Shaping a minibinder against a gliding motility-associated protein

A methionine on a loop, flanked by a glutamate and the aromatic rings of nearby strands, marked the site on the target, a gliding motility-associated C-terminal domain-containing protein from a Saprospiraceae bacterium. All structures and binding outcomes here were predictions, with no experiment behind them.

Target sequence: MRTILSMIFSTAFFIQAYTMKVSVEALNYELICTEMVYFTAPSQTQFDVGDDIYVRLDCVDPQFIQSVRLYLGHQLVGTDGTAPYEWCKPNSSEHPALRDMQAGNYSLTAKVQYTCGNYRYFTKKIKVGFIRPALVFVGDLNLTWLTSLKHQHTDWSFFAYQLGAEIFIKADQCNRPMGQVIWYDRNGKISARFSRNSQYQGRFQSAKLVKVINSGCRS

Starting binder, 65 residues: MSKSSKSLIELLEKHGIKLTKEEFERVFDEAASQAQEEGMRFPDYMAQYLDDGKAFRKFVREALK

The binder surrounded that methionine, target Met36, with Phe28, Ala32 and Ala35 from its second helix and Phe42 from its third. Each step altered the running best, initially this design. Residues below belong to the binder unless assigned to the target.

Step 1 changed Glu13 to Val and Asp29 to Glu. Glu13 had grazed target Tyr29, while Asp29 formed a salt bridge with target Arg120. With these changes, the predicted association deteriorated, and both were dropped. No reliable pose emerged, but the longer acid may have fitted the bridge poorly.

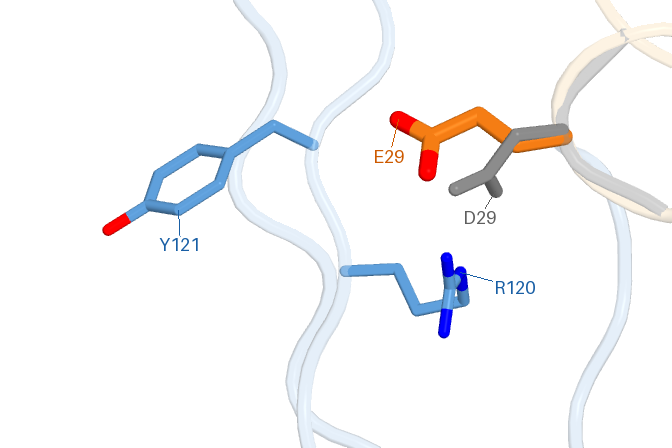
Asp29 to Glu is overlaid on the earlier pose, with the old side chain gray, the new one orange, and target Arg120 and Tyr121 blue. These views use one predicted model apiece and draw its polar contacts as dashes; the text goes by what most predictions agree on, which may be fewer bonds.

Step 2 changed Ser5 to Val and Gln36 to Glu. Ser5 had hydrogen-bonded to the target backbone at Thr34, and Gln36 at Phe39, also lying against target Tyr38 and Phe39. The variant was predicted to associate less readily and was discarded. Its placement was uncertain, though neither new side chain could donate a hydrogen bond.

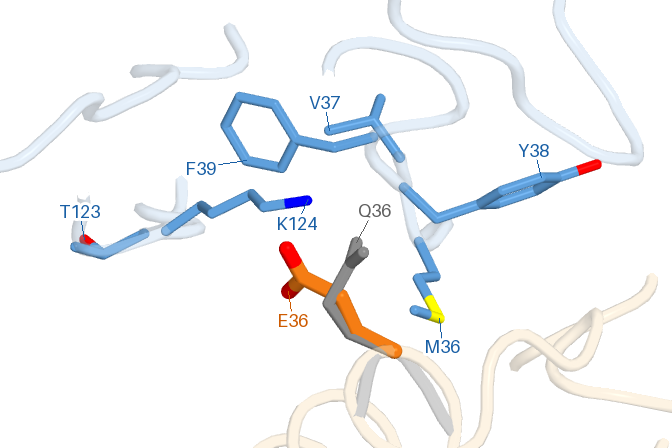
Gln36 to Glu is overlaid on the earlier pose near target Tyr38 and Phe39.

Step 3 changed Ser4 to Thr in the first helix, where serine had hydrogen-bonded to target Glu35. So altered, the binder was predicted to bind more strongly and became the running best. Threonine kept the bond and added packing against that glutamate, probably through its extra methyl group. In the shifted pose, Phe28 met target Arg120 and the Phe42 backbone bonded to target Tyr38, although Ser2 and Phe28 left target Glu35.

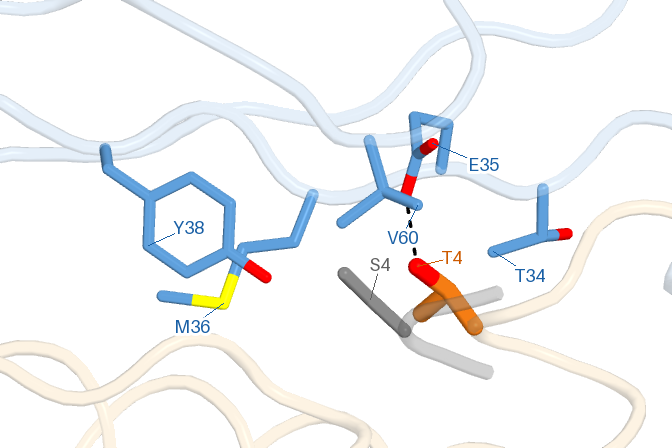
Ser4 to Thr is shown beside target Thr34 and Glu35.

Step 4 changed Leu19 to Val and Gln36 to Asn. The loop leucine had brushed target Ser23, and the glutamine had bonded to the backbone of target Phe39. The pair pushed predicted binding downward and was set aside. Both side chains became shorter, but without a dependable pose neither could be blamed.

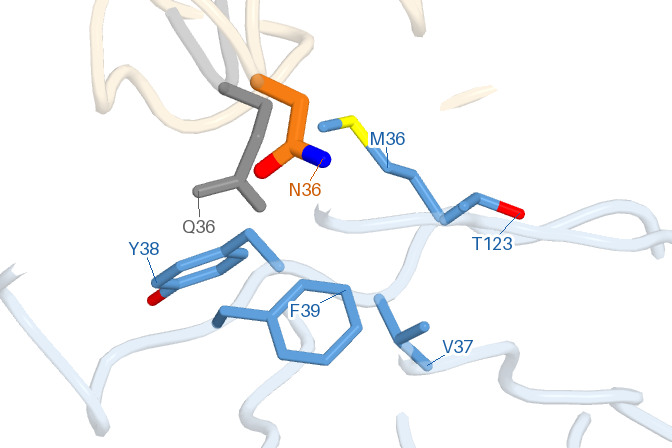
Gln36 to Asn is shown near target Tyr38, Phe39 and Thr123.

Step 5 changed Ser5 to Ile and Gln36 to Ala. Ser5 by then bonded to the target backbone at Leu31 and Thr34, as Gln36 did at Phe39. Swapped into the running best, the changes greatly impaired predicted binding and were rejected. Contacts could not be assigned, but losing both polar anchors was a plausible cause.

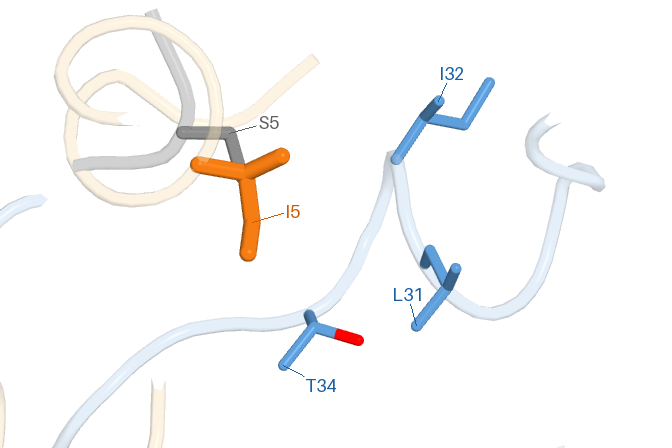
Ser5 to Ile appears beside target Leu31, Ile32 and Thr34.

Step 6 changed Phe42 to Met. The ring had rested on target Met36, with its backbone bonded to target Tyr38. The predicted result was a loss of binding, so phenylalanine stayed. The pose was unresolved, but a flexible chain probably covered the target methionine less well than a flat ring.

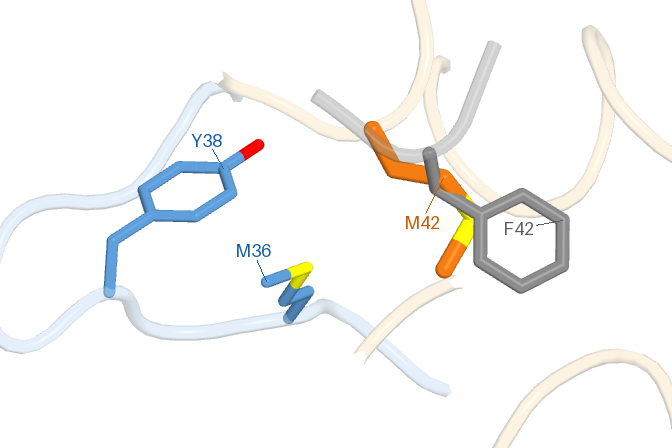
Phe42 to Met appears with target Met36 and Tyr38.

Step 7 changed Lys21 to Arg and Pro43 to Ser. The lysine had formed a salt bridge with target Glu30, and the proline had lain against target Val60. The modelled association deteriorated sharply, and neither change was kept. No clear pose formed. Since arginine preserved the charge, losing proline's nonpolar ring seemed the likelier cause.

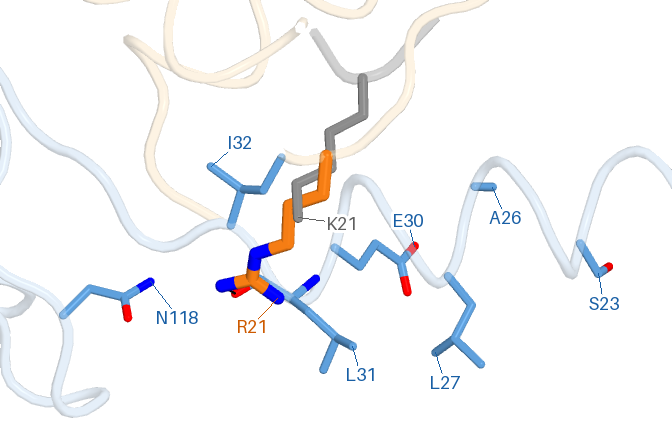
Lys21 to Arg is drawn near target Leu27 and Glu30.

Step 8 changed Lys21 to Ala, at the same bridge to target Glu30. This variant was predicted to associate less readily than the running best, which stood. Although it could not be placed reliably, the single change suggested that the charge pair contributed.

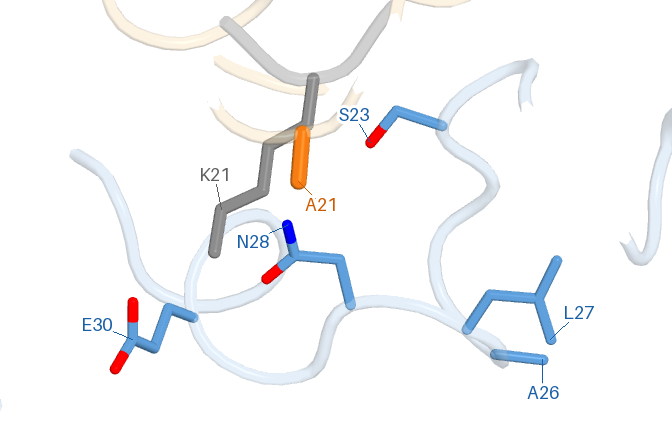
Lys21 to Ala is drawn near target Ala26, Leu27 and Glu30.

Step 9 changed Ile9 to Trp and Asp29 to Ala. Ile9 had no steady partner at this stage, whereas Asp29 paired with target Arg120. The altered binder was expected to bind far less strongly and was dropped. With no trustworthy pose, removal of the salt bridge could not be separated from possible crowding by tryptophan.

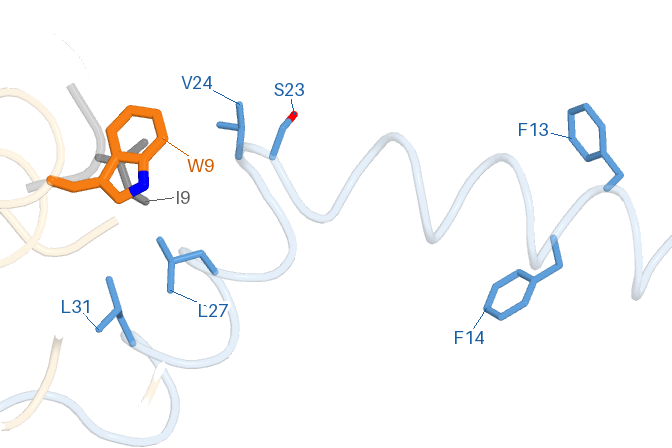
Ile9 to Trp is shown with target Val24, Leu27 and Leu31.

Step 10 changed Ser2 to Phe and Met40 to Val, both in loops. Ser2 had bonded to the target backbone at Ile32 and Thr34 and touched target Phe64, while Met40 only skimmed target Tyr38. The changes pushed predicted binding steeply downward and were discarded. The geometry was uncertain, but a ring may have been too large for the serine's polar niche.

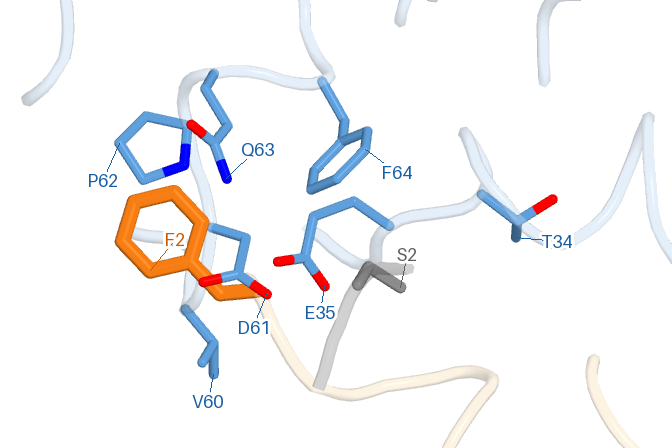
Ser2 to Phe is overlaid on the earlier pose near target Thr34 and Phe64.

Step 11 changed Thr4 to Ser and Pro43 to Ile, residues that had contacted target Glu35 and Val60 respectively. Together they severely impaired modelled binding and were not retained. No convincing pose remained. The first undid an earlier gain, and the second may have disturbed the start of the third helix, a location that often suits proline.

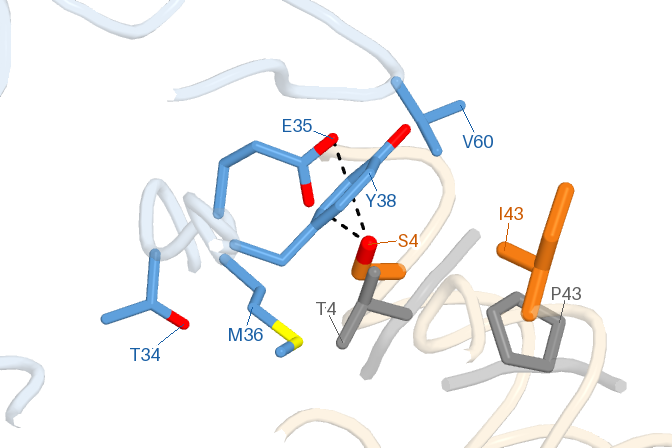
Thr4 to Ser and Pro43 to Ile appear with target Glu35 and Val60.

Step 12 changed Lys18 to Glu, at a loop position without a lasting target contact. The result was essentially no change in predicted binding, and the running best kept its lysine. The glutamate lay against target Lys21, but the pose shifted and Gln36 lost its packing with target Phe39, perhaps cancelling any benefit.

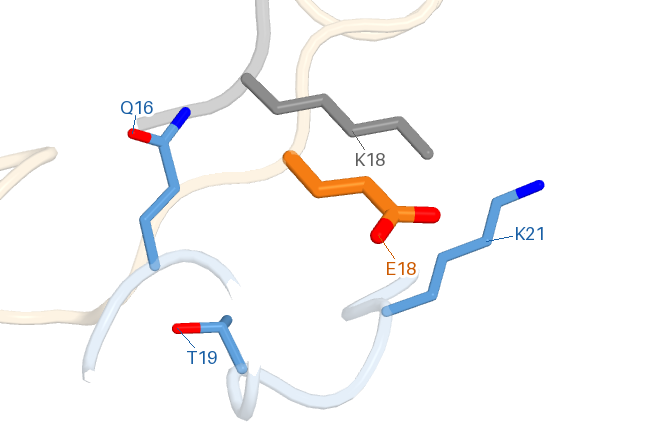
Lys18 to Glu appears near target Gln16, Thr19 and Lys21.

Step 13 changed Lys21 to Val and Phe28 to Gln. The lysine had paired with target Glu30, and the ring had leaned on target Thr34 and Arg120. The computed association deteriorated greatly, so both changes were abandoned. The variant had no well-defined pose, plausibly because the second helix lost a charge pair and a broad packing surface together.

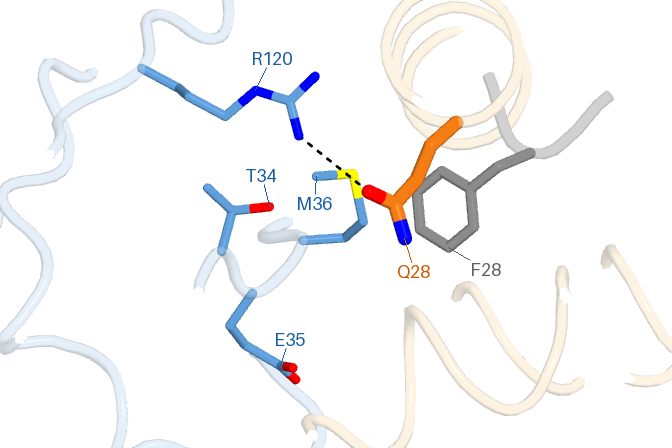
Phe28 to Gln is shown among target Thr34, Met36 and Arg120.

Step 14 changed Gln36 to Asn and Arg41 to Pro. Gln36 had bonded to and touched target Phe39, and the loop arginine had lain across target Tyr38 and Val60. The variant was predicted to associate more readily and became the running best. In a shifted pose, Asn36 bonded to the backbone of target Thr123 and met target Tyr38 and Phe122, while Pro41 rested on that tyrosine. Because Asn36 had also featured in the loss at step 4, its value probably depended on context, perhaps a loop stiffened by proline.

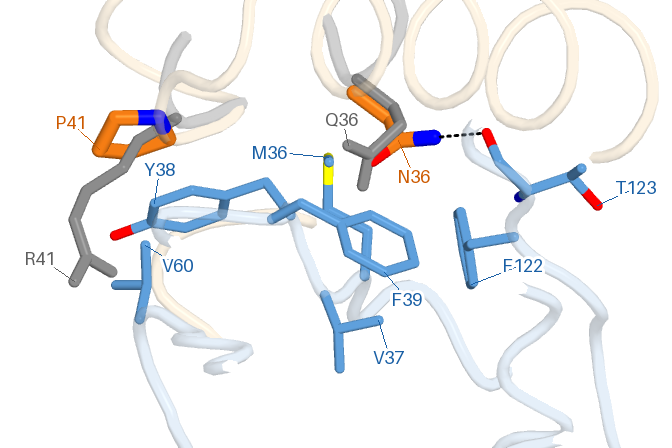
Gln36 to Asn and Arg41 to Pro appear near target Tyr38, Phe122 and Thr123, with the old binder overlaid on the new pose.

Step 15 changed Lys3 to Met and Ala32 to Val. Lys3 had lain along target Val60 and Asp61, bonding to the latter through its backbone, and Ala32 had touched target Met36. The binder was predicted to bind much less strongly, and the pair was rejected. No secure pose was found, though branched valine might have crowded the target methionine.

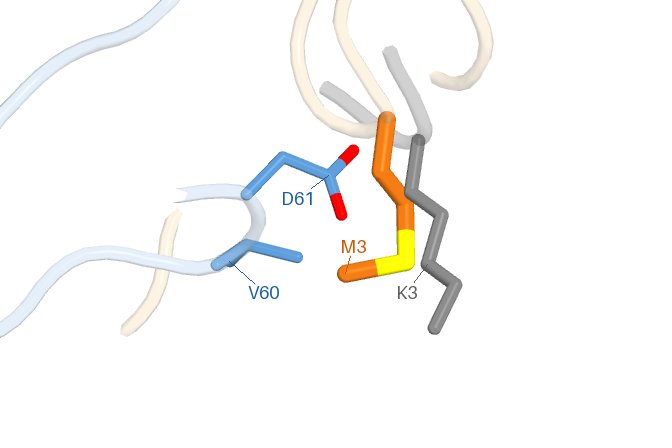
Lys3 to Met is overlaid on the earlier pose beside target Val60 and Asp61.

Step 16 changed Leu12 to Phe and Ala32 to Leu. Only the alanine had a steady partner, target Met36. These changes drove predicted binding far downward and were dropped. Contacts were again indeterminate, but a second loss with a larger residue 32 suggested that space there was tight.

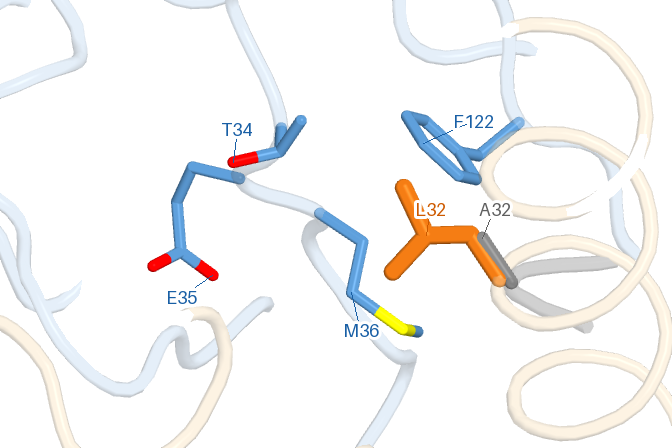
Ala32 to Leu is overlaid on the earlier pose near target Met36 and Phe122.

Step 17 changed Ser5 to Ala and Phe59 to Leu. Ser5 had touched and hydrogen-bonded to target Thr34, while Phe59, in the fourth helix, made no persistent target contact. Swapped into the running best, the pair boosted predicted binding and was carried forward. Ala5 nestled against target Leu31 and Thr34. As the pose shifted, Met1 and Ile9 also reached that leucine, and Lys21 regained its bridge to target Glu30. A small nonpolar residue may have allowed a closer fit, though Leu59, still without a partner, could have acted indirectly.

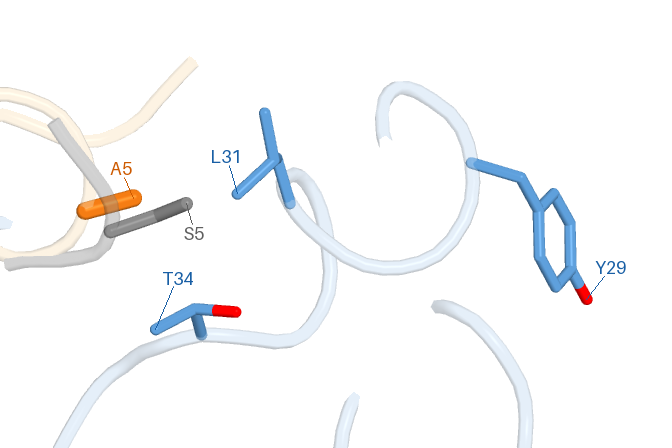
Ser5 to Ala is drawn with target Tyr29, Leu31 and Thr34.

Step 18 changed Leu19 to Val and Asp51 to Lys, two loop residues without steady target contacts. The predicted result was a loss of binding, and the running best stood. Val19 grazed target Val22, Val24 and Leu27, and Lys51 found no partner. Other contacts appeared nearby, including a salt bridge from Glu23 to target Lys21, but Met1 and Ala5 left target Leu31, possibly a poor exchange.

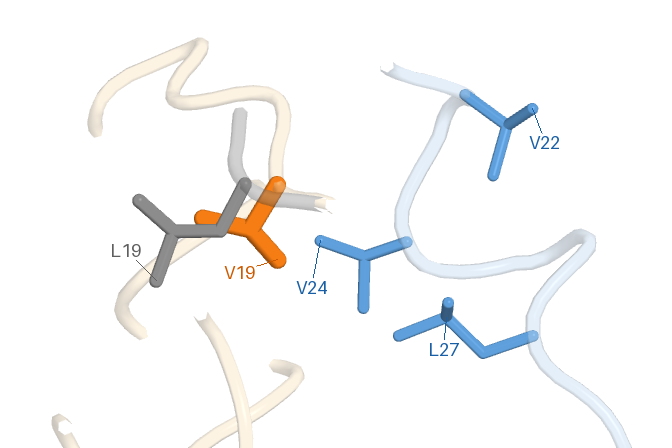
Leu19 to Val is drawn with target Val22, Val24 and Leu27.

The best design overall came from step 17 and carried Ser4 to Thr, Ser5 to Ala, Gln36 to Asn, Arg41 to Pro and Phe59 to Leu. Its interface was modelled with confidence, and its predicted binding was far better than at the start.

Final sequence: MSKTAKSLIELLEKHGIKLTKEEFERVFDEAASQANEEGMPFPDYMAQYLDDGKAFRKLVREALK

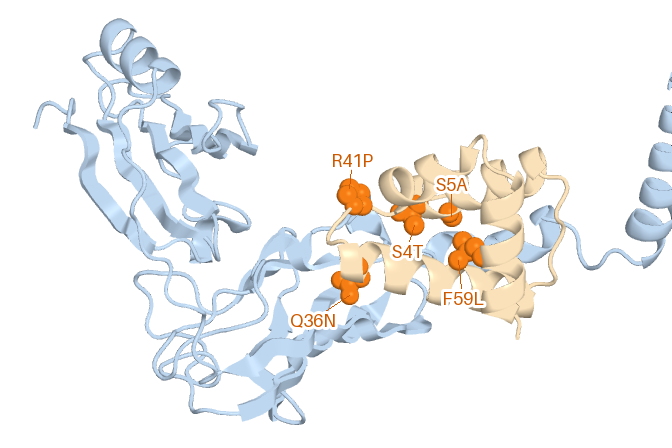
The final complex shows the target in pale blue and the binder in pale orange, with changed side chains as orange spheres.

The predictions favored a binder that surrounded target Met36 and its neighbours with aromatic rings at 28 and 42 and small alanines at 32 and 35. They favored Thr4 against target Glu35, Ala5 against target Leu31, Asn36 together with Pro41 at the target's aromatic strands, and Pro43 on target Val60. Ser2 supplied a hydrogen bond to the target backbone, while Lys21 and Asp29 paired with target Glu30 and Arg120. Single changes argued against giving up the ring at 42 or the lysine at 21. Paired changes argued, less certainly, against bulk at 2, 5 and 32, valine at 19, and replacing Phe28, Asp29 or Pro43.